Shaping an antibody against an SRPBCC family protein

The surface this antibody covers runs across several beta strands and onto neighboring loops and helices, mixing hydrophobic side chains with charges of both signs. It belongs to the target, an SRPBCC family protein from a Chloroflexota bacterium, possibly just one domain of it. All structures and effects on binding here are a prediction model's presumably reasonable guesses, not measurements.

The target sequence: MPLIERHIRIEAPIRQVWAVLADVPGQPRWMRDLVRVRLVGDGPLGVGSRAIGDVEMFGFSQSDPIEVIAFEPPYRYAIEHLGAFRGSGEFRLRSVDGEHATHIWWREELRPTAEAVPFAGGLFGLPGLGPLLERLAGLALRWIDPLFQPIFELVFRADLRRLKRLVETGQT

The starting heavy and light variable domains: VH: EVQLVQSGAEVKKPGSSVKVSCKASGYTFSNYILHWVRQAPGQSLEWIGYIFKVPVITDYNQKFKNRATLTVDNPTNTAYMELSSLRSEDTAFYYCVNWNIRLDYWGQGTLVTVSS VL: DIQLTQSPSTLSASVGDRVTITCRASESINYYGNNYLTWFQQKPGKAPKLLMYAYSNLASGVPSRFSGSGSGTEFTLTISSLQPDDFATYYCQQESGRSVSFGQGTKVEVK

This is the structural model for those sequences.
């Protein structure tokens, strides 16, 4: 099962970093492949809140429904992925250098289901491969997992760099 | 290619309910947010709500929240919009619609007429 | 709830004319730097069809004579040289966070 773990230091106080990172509808500003986020319902963001993120990657689109499973400002934000990819995502923040900087730990566990197979075909730039992977998905899902990890590691590294730039300069 | 085929026109009395079906055909990937929209004759479009297929997640326009129910039957790949306590103002074409970032797929529309 | 007001409500034009349709929102639809404004085209007796998304991007198969611009509360759809196929009603639509709404429509008809 793919496990992505990334660390970054941002030269800003923890509450400033939290205000950008935990602003779930605002995540498309720094998550490149996240086109939009729809909050479900009207309540404030907290444990049990749901959202649907529209992801576009290599011309292929899908929705990623999530549920918030931890929300501990300004230190911890965690979600569960409910759709074509399952697993959890978690951010942990701590103050460093006398509160002048923030360390972010980001861990994503992303396990594809059969519903992710057409997305994988588009993601690898092989549109004919999608139908083939669909036919094999019920038998070989564990063989598909390693194909996603290097892609997601590159994406998440770039996303954290954009988050850092956004917080530090106001620009992406 | 996704095609959305809706149930046929219905004539209803005030106070009753209507249930419009929307059957998708062709392969559907897991980004299946289905919107329901209506249009009274000669009027603009009005959003009713959406349903996400798996897991089932719904959200509604507040105007319809107490009268509209969106459901899906996954084995038949069919979505349903039920509107209760019908009034003459509910006379409209009802559309199911799947629009992604660059493409849209509309049902053909279902005329619901509410009259005595 | 965000109201969208289109102007004009009806527009008479000839083939070859430059046509501009305005959509004004009652409050900013800038959703964290993104403006999720969509344009639909509808011909009589047919369902609407996606024309533009994210205010300025052409939908698949839409001719390049269509363009969109704007930000915040004011958006425009422009047809650079009107063609016979372009006589239709045009709707703007917004989807900002938690709500969806449509403009009242602009009918483009033969002069």
């Amino acid at each position: 099962m793919p496990l992505i773990e990334r660390h970054i230091r941002i030269e800003a106080p923890i509450r400033q970093v939290w205000a950008v990172l935990a602003d779930v509808p605002g995540q498309p500003r720094w998550m490149r492949d996240l086109v939009r986020v729809r909050l479900v319902g009207d309540g404030p963001l907290g444990v049990g809140s749901r959202a649907i993120g529209d992801v576009e990657m290599f011309g292929f689109s899908q929705s990623d429904p999530i549920e918030v499973i931890a929300f501990e400002p300004p230190y911890r934000y965690a979600i569960e992925h409910l759709g074509a990819f399952r697993g959890s995502g978690e951010f942990r923040l701590r103050s460093v250098d006398g509160e002048h900087a923030t360390h972010i730990w980001w861990r994503e566990e992303l396990r594809p289901t059969a519903e992710a197979v057409p997305f994988a075909g588009g993601l690898f730039g092989l549109p004919g491969l999608g139908p083939l992977l669909e036919r094999l998905a019920g038998l070989a899902l564990r063989w598909i997992d390693p194909l996603f990890q290097p892609i997601f590691e590159l994406v998440f590294r770039a996303d954290l760099r954009r988050l850092k730039r956004l917080v530090e300069t106001g620009q992406t | 290619e996704v095609q959305l085929v809706q149930s046929g026109a219905e004539v209803k009395k005030p106070g009753s309910s209507v249930k419009v079906s929307c059957k998708a055909s062709g392969y559907t990937f897991s980004n299946y947010i289905l919107h329901w929209v209506r249009q009274a004759p000669g009027q603009s479009l009005e959003w009713i709500g959406y349903i996400f297929k798996v897991p089932v997640i719904t959200d509604y326009n507040q105007k319809f929240k107490n009268r509209a129910t969106l459901t899906v039957d996954n084995p038949t790949n069919t979505a349903y919009m039920e509107l209760s306590s019908l009034r003459s103002e509910d006379t409209a074409f009802y559309y199911c619609v799947n629009w992604n970032i660059r493409l849209d797929y509309w049902g053909q529309g279902t005329l619901v007429t509410v009259s005595s | 709830d965000i109201q969208l007001t289109q102007s004009p409500s009806t527009l008479s034009a000839s083939v070859g004319d430059r046509v501009t349709i305005t959509c004004r929102a009652s409050e900013s639809i800038n959703y964290y730097g993104n403006n999720y404004l969509t344009w639909f085209q509808q011909k009589p007796g047919k369902a609407p069809k996606l024309l533009m998304y994210a205010y300025s991007n052409l939908a698949s198969g839409v001719p390049s004579r269509f363009s969109g611009s704007g930000s915040g509360t004011e958006f425009t759809l422009t047809i650079s040289s009107l063609q016979p196929d372009d006589f239709a009603t045009y709707y703007c639509q917004q989807e900002s966070g938690r709500s969806v709404s449509f403009g009242q429509g602009t009918k483009v008809e033969v002069k």

Numbering is sequential along each chain, without a standard antibody scheme. Antibody residues are marked heavy or light, and all others are the target's. Each mutant is built on and compared with the reference, the best design so far.

What happens with heavy Asn31Ser/Tyr50Ser/Thr58Tyr? Predicted affinity is far lower. In the reference, heavy Asn31 rests against target Gln62, heavy Tyr50 covers Ile52, and heavy Thr58 grazes Val40. The mutant cannot be placed reliably on the target. Stripping an aromatic ring from a hydrophobic partner is a plausible cause, though any of the replacements could be responsible.

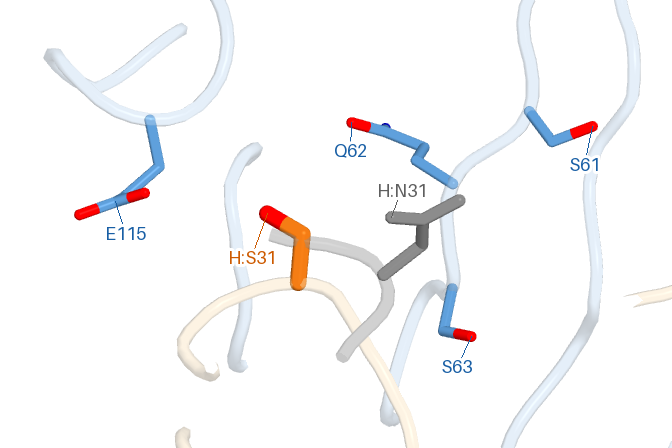
Heavy Asn31Ser, laid onto the earlier pose near target Ser61, Gln62, Ser63 and Glu115, with the old side chain gray, the new one orange and target residues blue. Here and below, any dashes link polar atoms that lie close in one sampled model; a bond that most other predictions lack is treated as absent in the text.

How does heavy Ile33Pro/Asp59Tyr with light Tyr31Arg fare? It comes out about level. Heavy Pro33 keeps the contact with target Arg38 but loses Ile52, and light Arg31 gives up the tyrosine's hold on Pro25. Heavy Tyr59 reaches further than the aspartate, touching Gly41 and hydrogen bonding to Asp42. Gains and losses may cancel, and the reference stays.

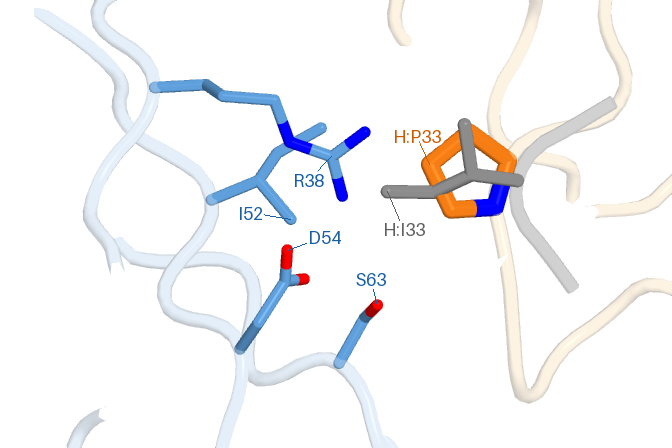
Heavy Ile33Pro with target Arg38, Ile52, Asp54 and Ser63.

What about heavy Phe52Ile/Ile57Val? The modelled interface deteriorates sharply, leaving no dependable pose. Heavy Phe52 had spanned target Ile52, Ser63 and Pro65, while heavy Ile57 lay against Val40 and Ile52. Both replacements are hydrophobic but smaller, which suggests that this patch needs size and shape as well as greasiness.

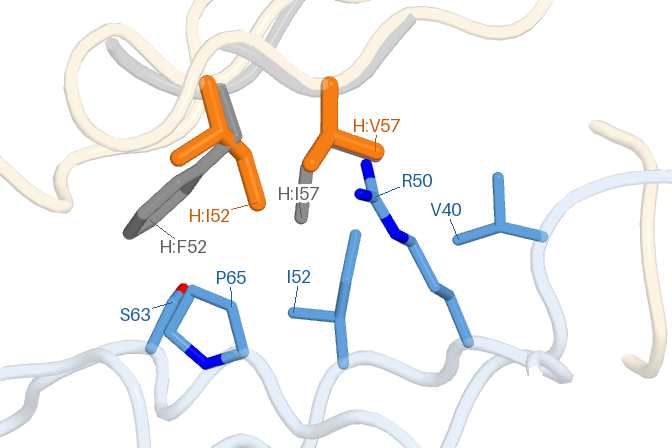
Heavy Phe52Ile/Ile57Val with target Val40, Arg50, Ile52, Ser63 and Pro65.

What does light Glu95Phe do? It is far inferior by the score. The glutamate lies against target Arg36 and Arg38 and forms salt bridges with both. Phenylalanine adds bulk with no charge to answer them, and the mutant finds no convincing placement. This single replacement points to light Glu95 as an anchor.

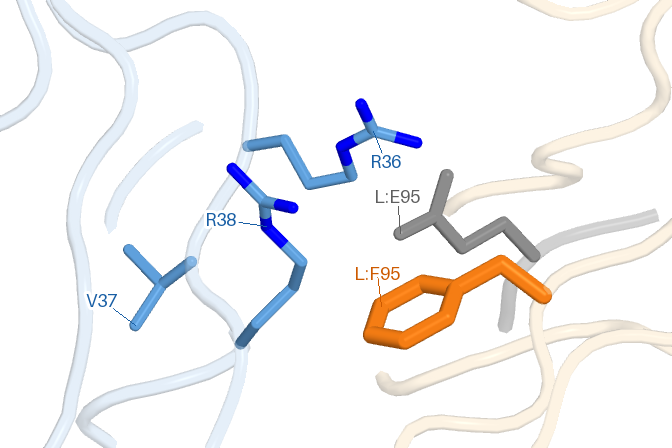
Light Glu95Phe with target Arg36, Val37 and Arg38.

And heavy Asn31Gly? Predicted affinity is essentially unchanged. The side chain's contact with target Gln62 gives way to a hydrogen bond between the backbones of the glycine and Ser63. Elsewhere, heavy Asp59 gains a bond to the Gly41 backbone. The asparagine appears dispensable, but removing it earns no place in the reference.

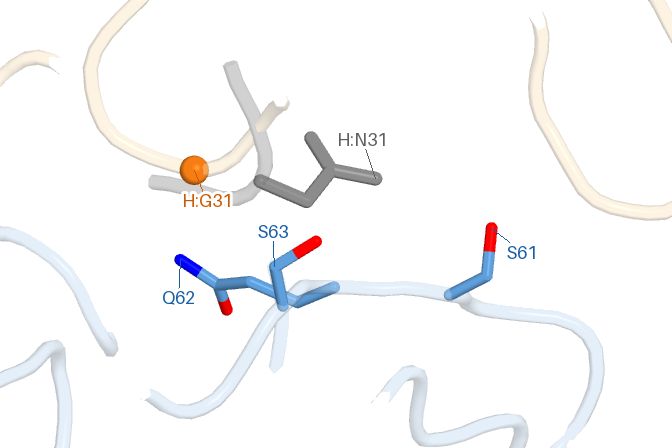
Heavy Asn31Gly with target Ser61, Gln62 and Ser63.

Where does heavy Phe52Tyr with light Glu95Pro/Arg98His lead? To much lower predicted affinity, and no trustworthy pose. Heavy Phe52 gains a hydroxyl at a largely hydrophobic patch, and the arginine salt bridges lose their acid. Light Arg98, which ran along target Leu39 to Asp42 and bonded to the backbone of Gly41, Asp42 and Gly43, becomes shorter. Losing light Glu95 may be explanation enough, so the other replacements remain hard to judge.

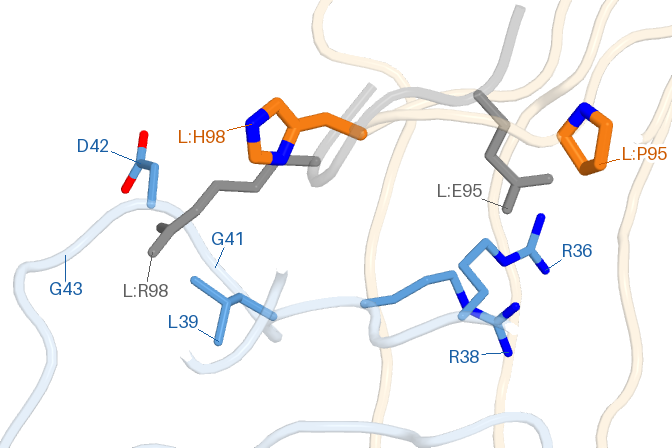
Light Arg98His and Glu95Pro with target Arg36, Arg38, Leu39, Gly41, Asp42 and Gly43.

What comes of heavy Tyr32His/Ile33Pro with light Tyr32Leu? The modelled interface improves, and this mutant becomes the reference. Heavy Tyr32 had no lasting contact, whereas the histidine, able to donate and accept hydrogen bonds, engages target Ser61 and Ser63 and sits against Gln62. Heavy Pro33 keeps Ile52 but loses Arg38. Light Leu32 gives up the tyrosine's contacts with Asp23, Pro25 and Gly26 and only brushes Arg29. Light Gly97 also gains a backbone bond with Leu39. The new polar contacts may help, but the credit belongs to the combination.

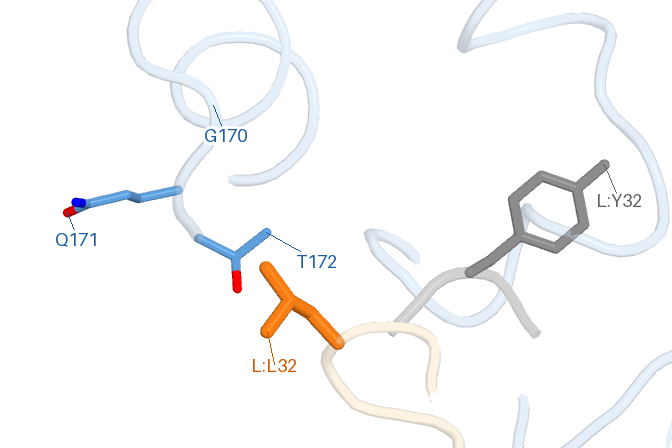
Light Tyr32Leu, with the old binder laid onto the new pose and target Gly170, Gln171 and Thr172 drawn.

Does heavy His32Tyr/Asp59Ser/Asn100Arg change the picture? Hardly, as predicted affinity holds steady and the reference stays. The restored heavy Tyr32 now bonds to target Ser61 too, missing only the Ser63 bond, so histidine is not unique here. Heavy Ser59 lets go of Val40 and the Gly41 backbone, and heavy Arg100 trades a bond with Ser61 for a glancing touch on Arg36.

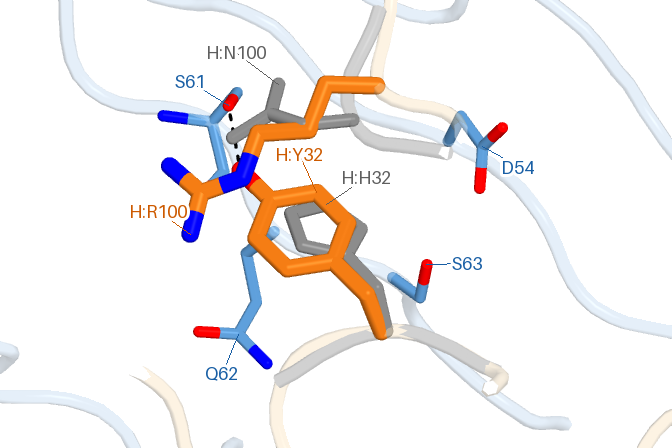
Heavy His32Tyr/Asn100Arg with target Asp54, Ser61, Gln62 and Ser63.

How about heavy Asp59Gly with light Ser96Asp? This mutant is inferior by a wide margin. Heavy Gly59 loses target Val40 and Gly41, while light position 96 makes no stable contact before or after. Elsewhere, heavy Tyr50 leaves Arg38 and light Tyr31 gains backbone partners. Heavy Ser59 shed the same contacts in a mutant that held level, so that loss alone explains little. Glycine's flexibility or the added charge might disturb the loops.

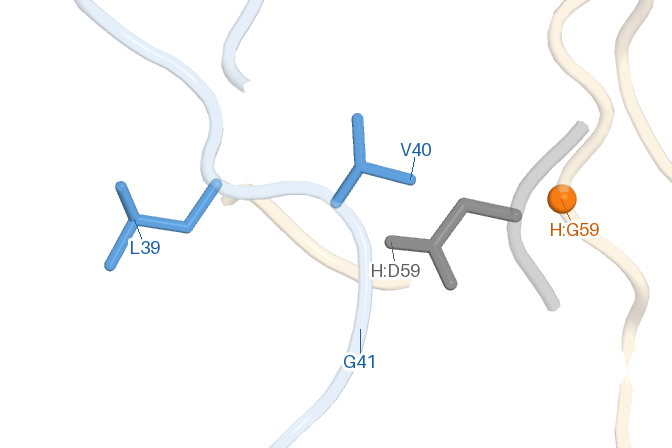
Heavy Asp59Gly with target Leu39, Val40 and Gly41.

What follows from heavy Pro33Val/Asp59His? Predicted affinity is higher, and both replacements enter the reference. Heavy Val33 lies against target Arg38 where proline touched Ile52. Heavy His59 rests on Gly41, in place of the aspartate's Val40 contact and backbone bond, while heavy His32 loses Gln62 and Ser63. Removing a negative charge near Asp42 might help, but earlier mutants that removed it gained nothing, and the contacts offer no clear explanation.

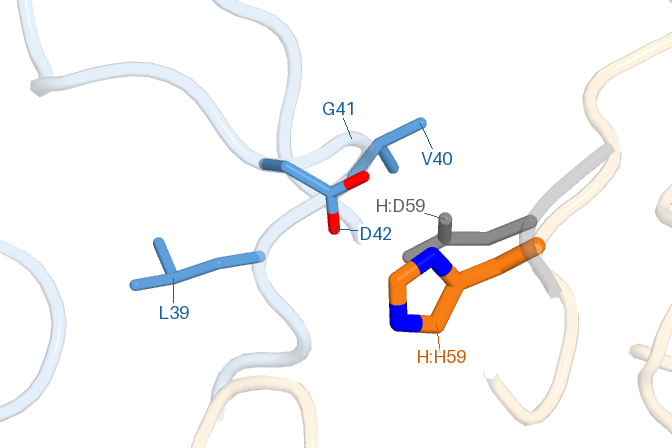
Heavy Asp59His with target Leu39, Val40, Gly41 and Asp42.

Does light Leu32Gly make a difference? The modelled interface is about as good as before. Leucine only skims target Gly26 in this reference, and glycine lightly brushes Asp23, Pro25, Gly26 and Arg29. This side chain seems to carry little load, and the leucine stays.

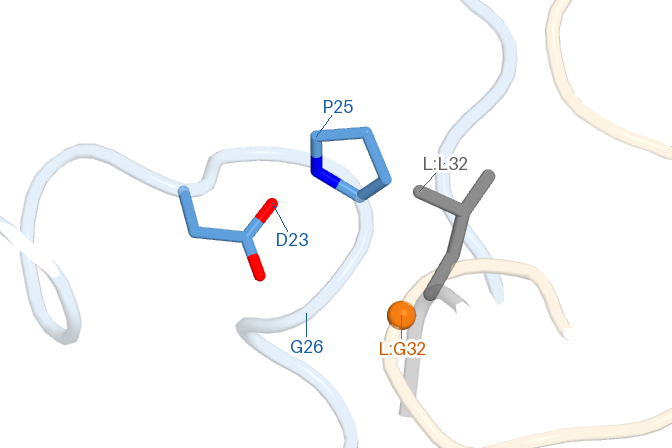
Light Leu32Gly with target Asp23, Pro25 and Gly26.

What is the effect of heavy Arg102Ser with light Tyr36Asp? It roughly ties with the reference and is not kept. Heavy Ser102 forfeits the salt bridge to target Glu56. Light Asp36 gives up the tyrosine's packing on Val35 and Arg36 and its bond to the Val35 backbone, but forms a salt bridge with Arg36. One charge pair may be compensating for the other.

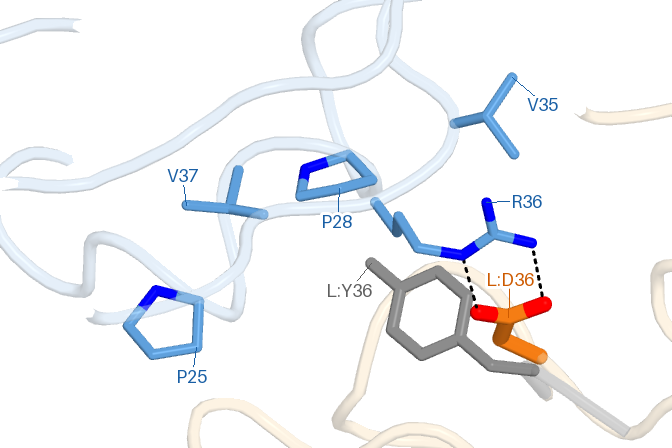
Light Tyr36Asp with target Pro25, Pro28, Val35, Arg36 and Val37.

What does light Gly97Pro bring? It is superior by the score and becomes the reference. Glycine offered only a backbone hydrogen bond with target Leu39. Proline keeps that bond and sets its ring against Pro25 and Leu39, while neighboring light Glu95 gains packing on Arg36. The added nonpolar contact, and perhaps a stiffer loop, probably account for the gain.

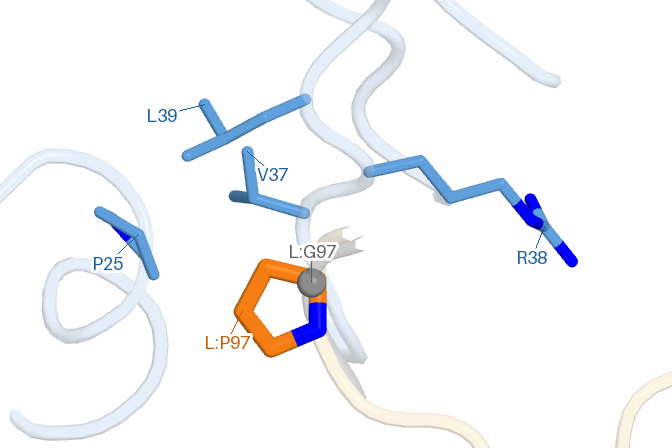
Light Gly97Pro with target Pro25, Val37, Arg38 and Leu39.

How does heavy Asn100Gly with light Leu32Tyr compare? Predicted affinity barely moves, so the reference stands. Light Leu32 now rests on target Gly26 and Arg29, and tyrosine extends this to Pro25 and Asp23, hydrogen bonding to the latter. Heavy position 100 swaps a faint touch on Ser61 for one on Arg36. More contact at this edge need not mean a better design.

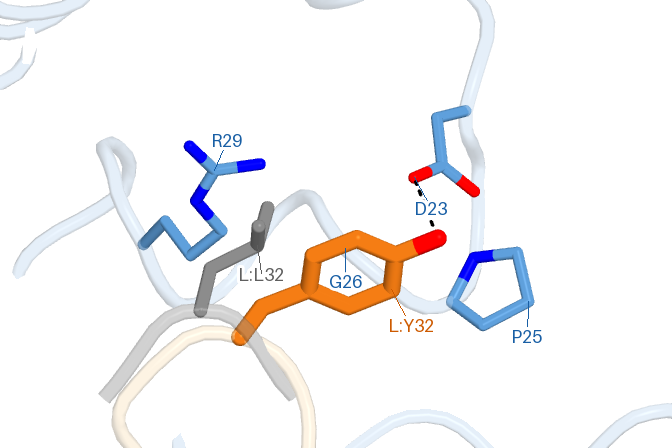
Light Leu32Tyr with target Asp23, Pro25, Gly26 and Arg29.

And heavy Trp99Glu/Asn100Gly with light Leu32Tyr? The result is again about even, and nothing is carried forward. Heavy Trp99 had no persistent target contact. The glutamate forms a salt bridge with Arg38 but also sits near the like-charged Asp54, which may offset it. Light Tyr32 again bonds to Asp23, and heavy Gly100 merely grazes Arg36 and Arg38.

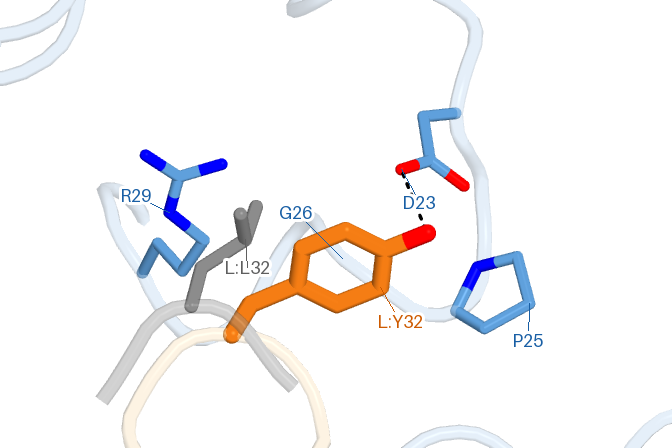
Light Leu32Tyr with target Asp23, Pro25, Gly26 and Arg29.

The best design overall is therefore the mutant that introduced light Pro97. It differs from the start by heavy Tyr32His/Ile33Val/Asp59His and light Tyr32Leu/Gly97Pro, and is far superior by the score, with a confidently modelled interface.

Its sequence: VH: EVQLVQSGAEVKKPGSSVKVSCKASGYTFSNHVLHWVRQAPGQSLEWIGYIFKVPVITHYNQKFKNRATLTVDNPTNTAYMELSSLRSEDTAFYYCVNWNIRLDYWGQGTLVTVSS VL: DIQLTQSPSTLSASVGDRVTITCRASESINYLGNNYLTWFQQKPGKAPKLLMYAYSNLASGVPSRFSGSGSGTEFTLTISSLQPDDFATYYCQQESPRSVSFGQGTKVEVK

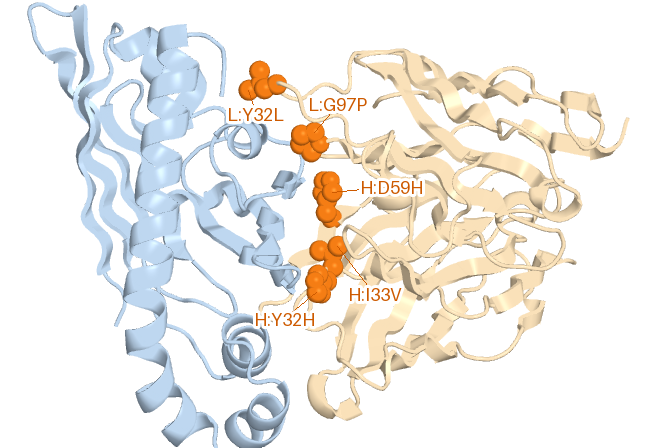
The whole final complex, with the target pale blue, the binder pale orange and side chains that differ from the start as orange spheres.

The predictions favor an acid at light 95, facing target Arg36 and Arg38, and a proline at light 97 that packs against Pro25 and Leu39 while keeping its backbone bond. They also favor large hydrophobic side chains over Val40, Ile52 and Pro65, supplied by heavy Tyr50, Phe52 and Ile57, though these were only replaced in combinations.

Around that core, the favored design has a hydrogen-bonding ring at heavy 32 for Ser61, a valine at heavy 33 against Arg38, and heavy His59 and light Arg98 along the loop from Val40 to Gly43. Heavy 31, heavy 100 and light 32 appear forgiving. The predictions argue against removing the light 95 acid, shrinking the hydrophobic cluster, or pairing heavy Gly59 with light Asp96, and they show no reward for a new salt bridge that costs another or lands beside a like charge.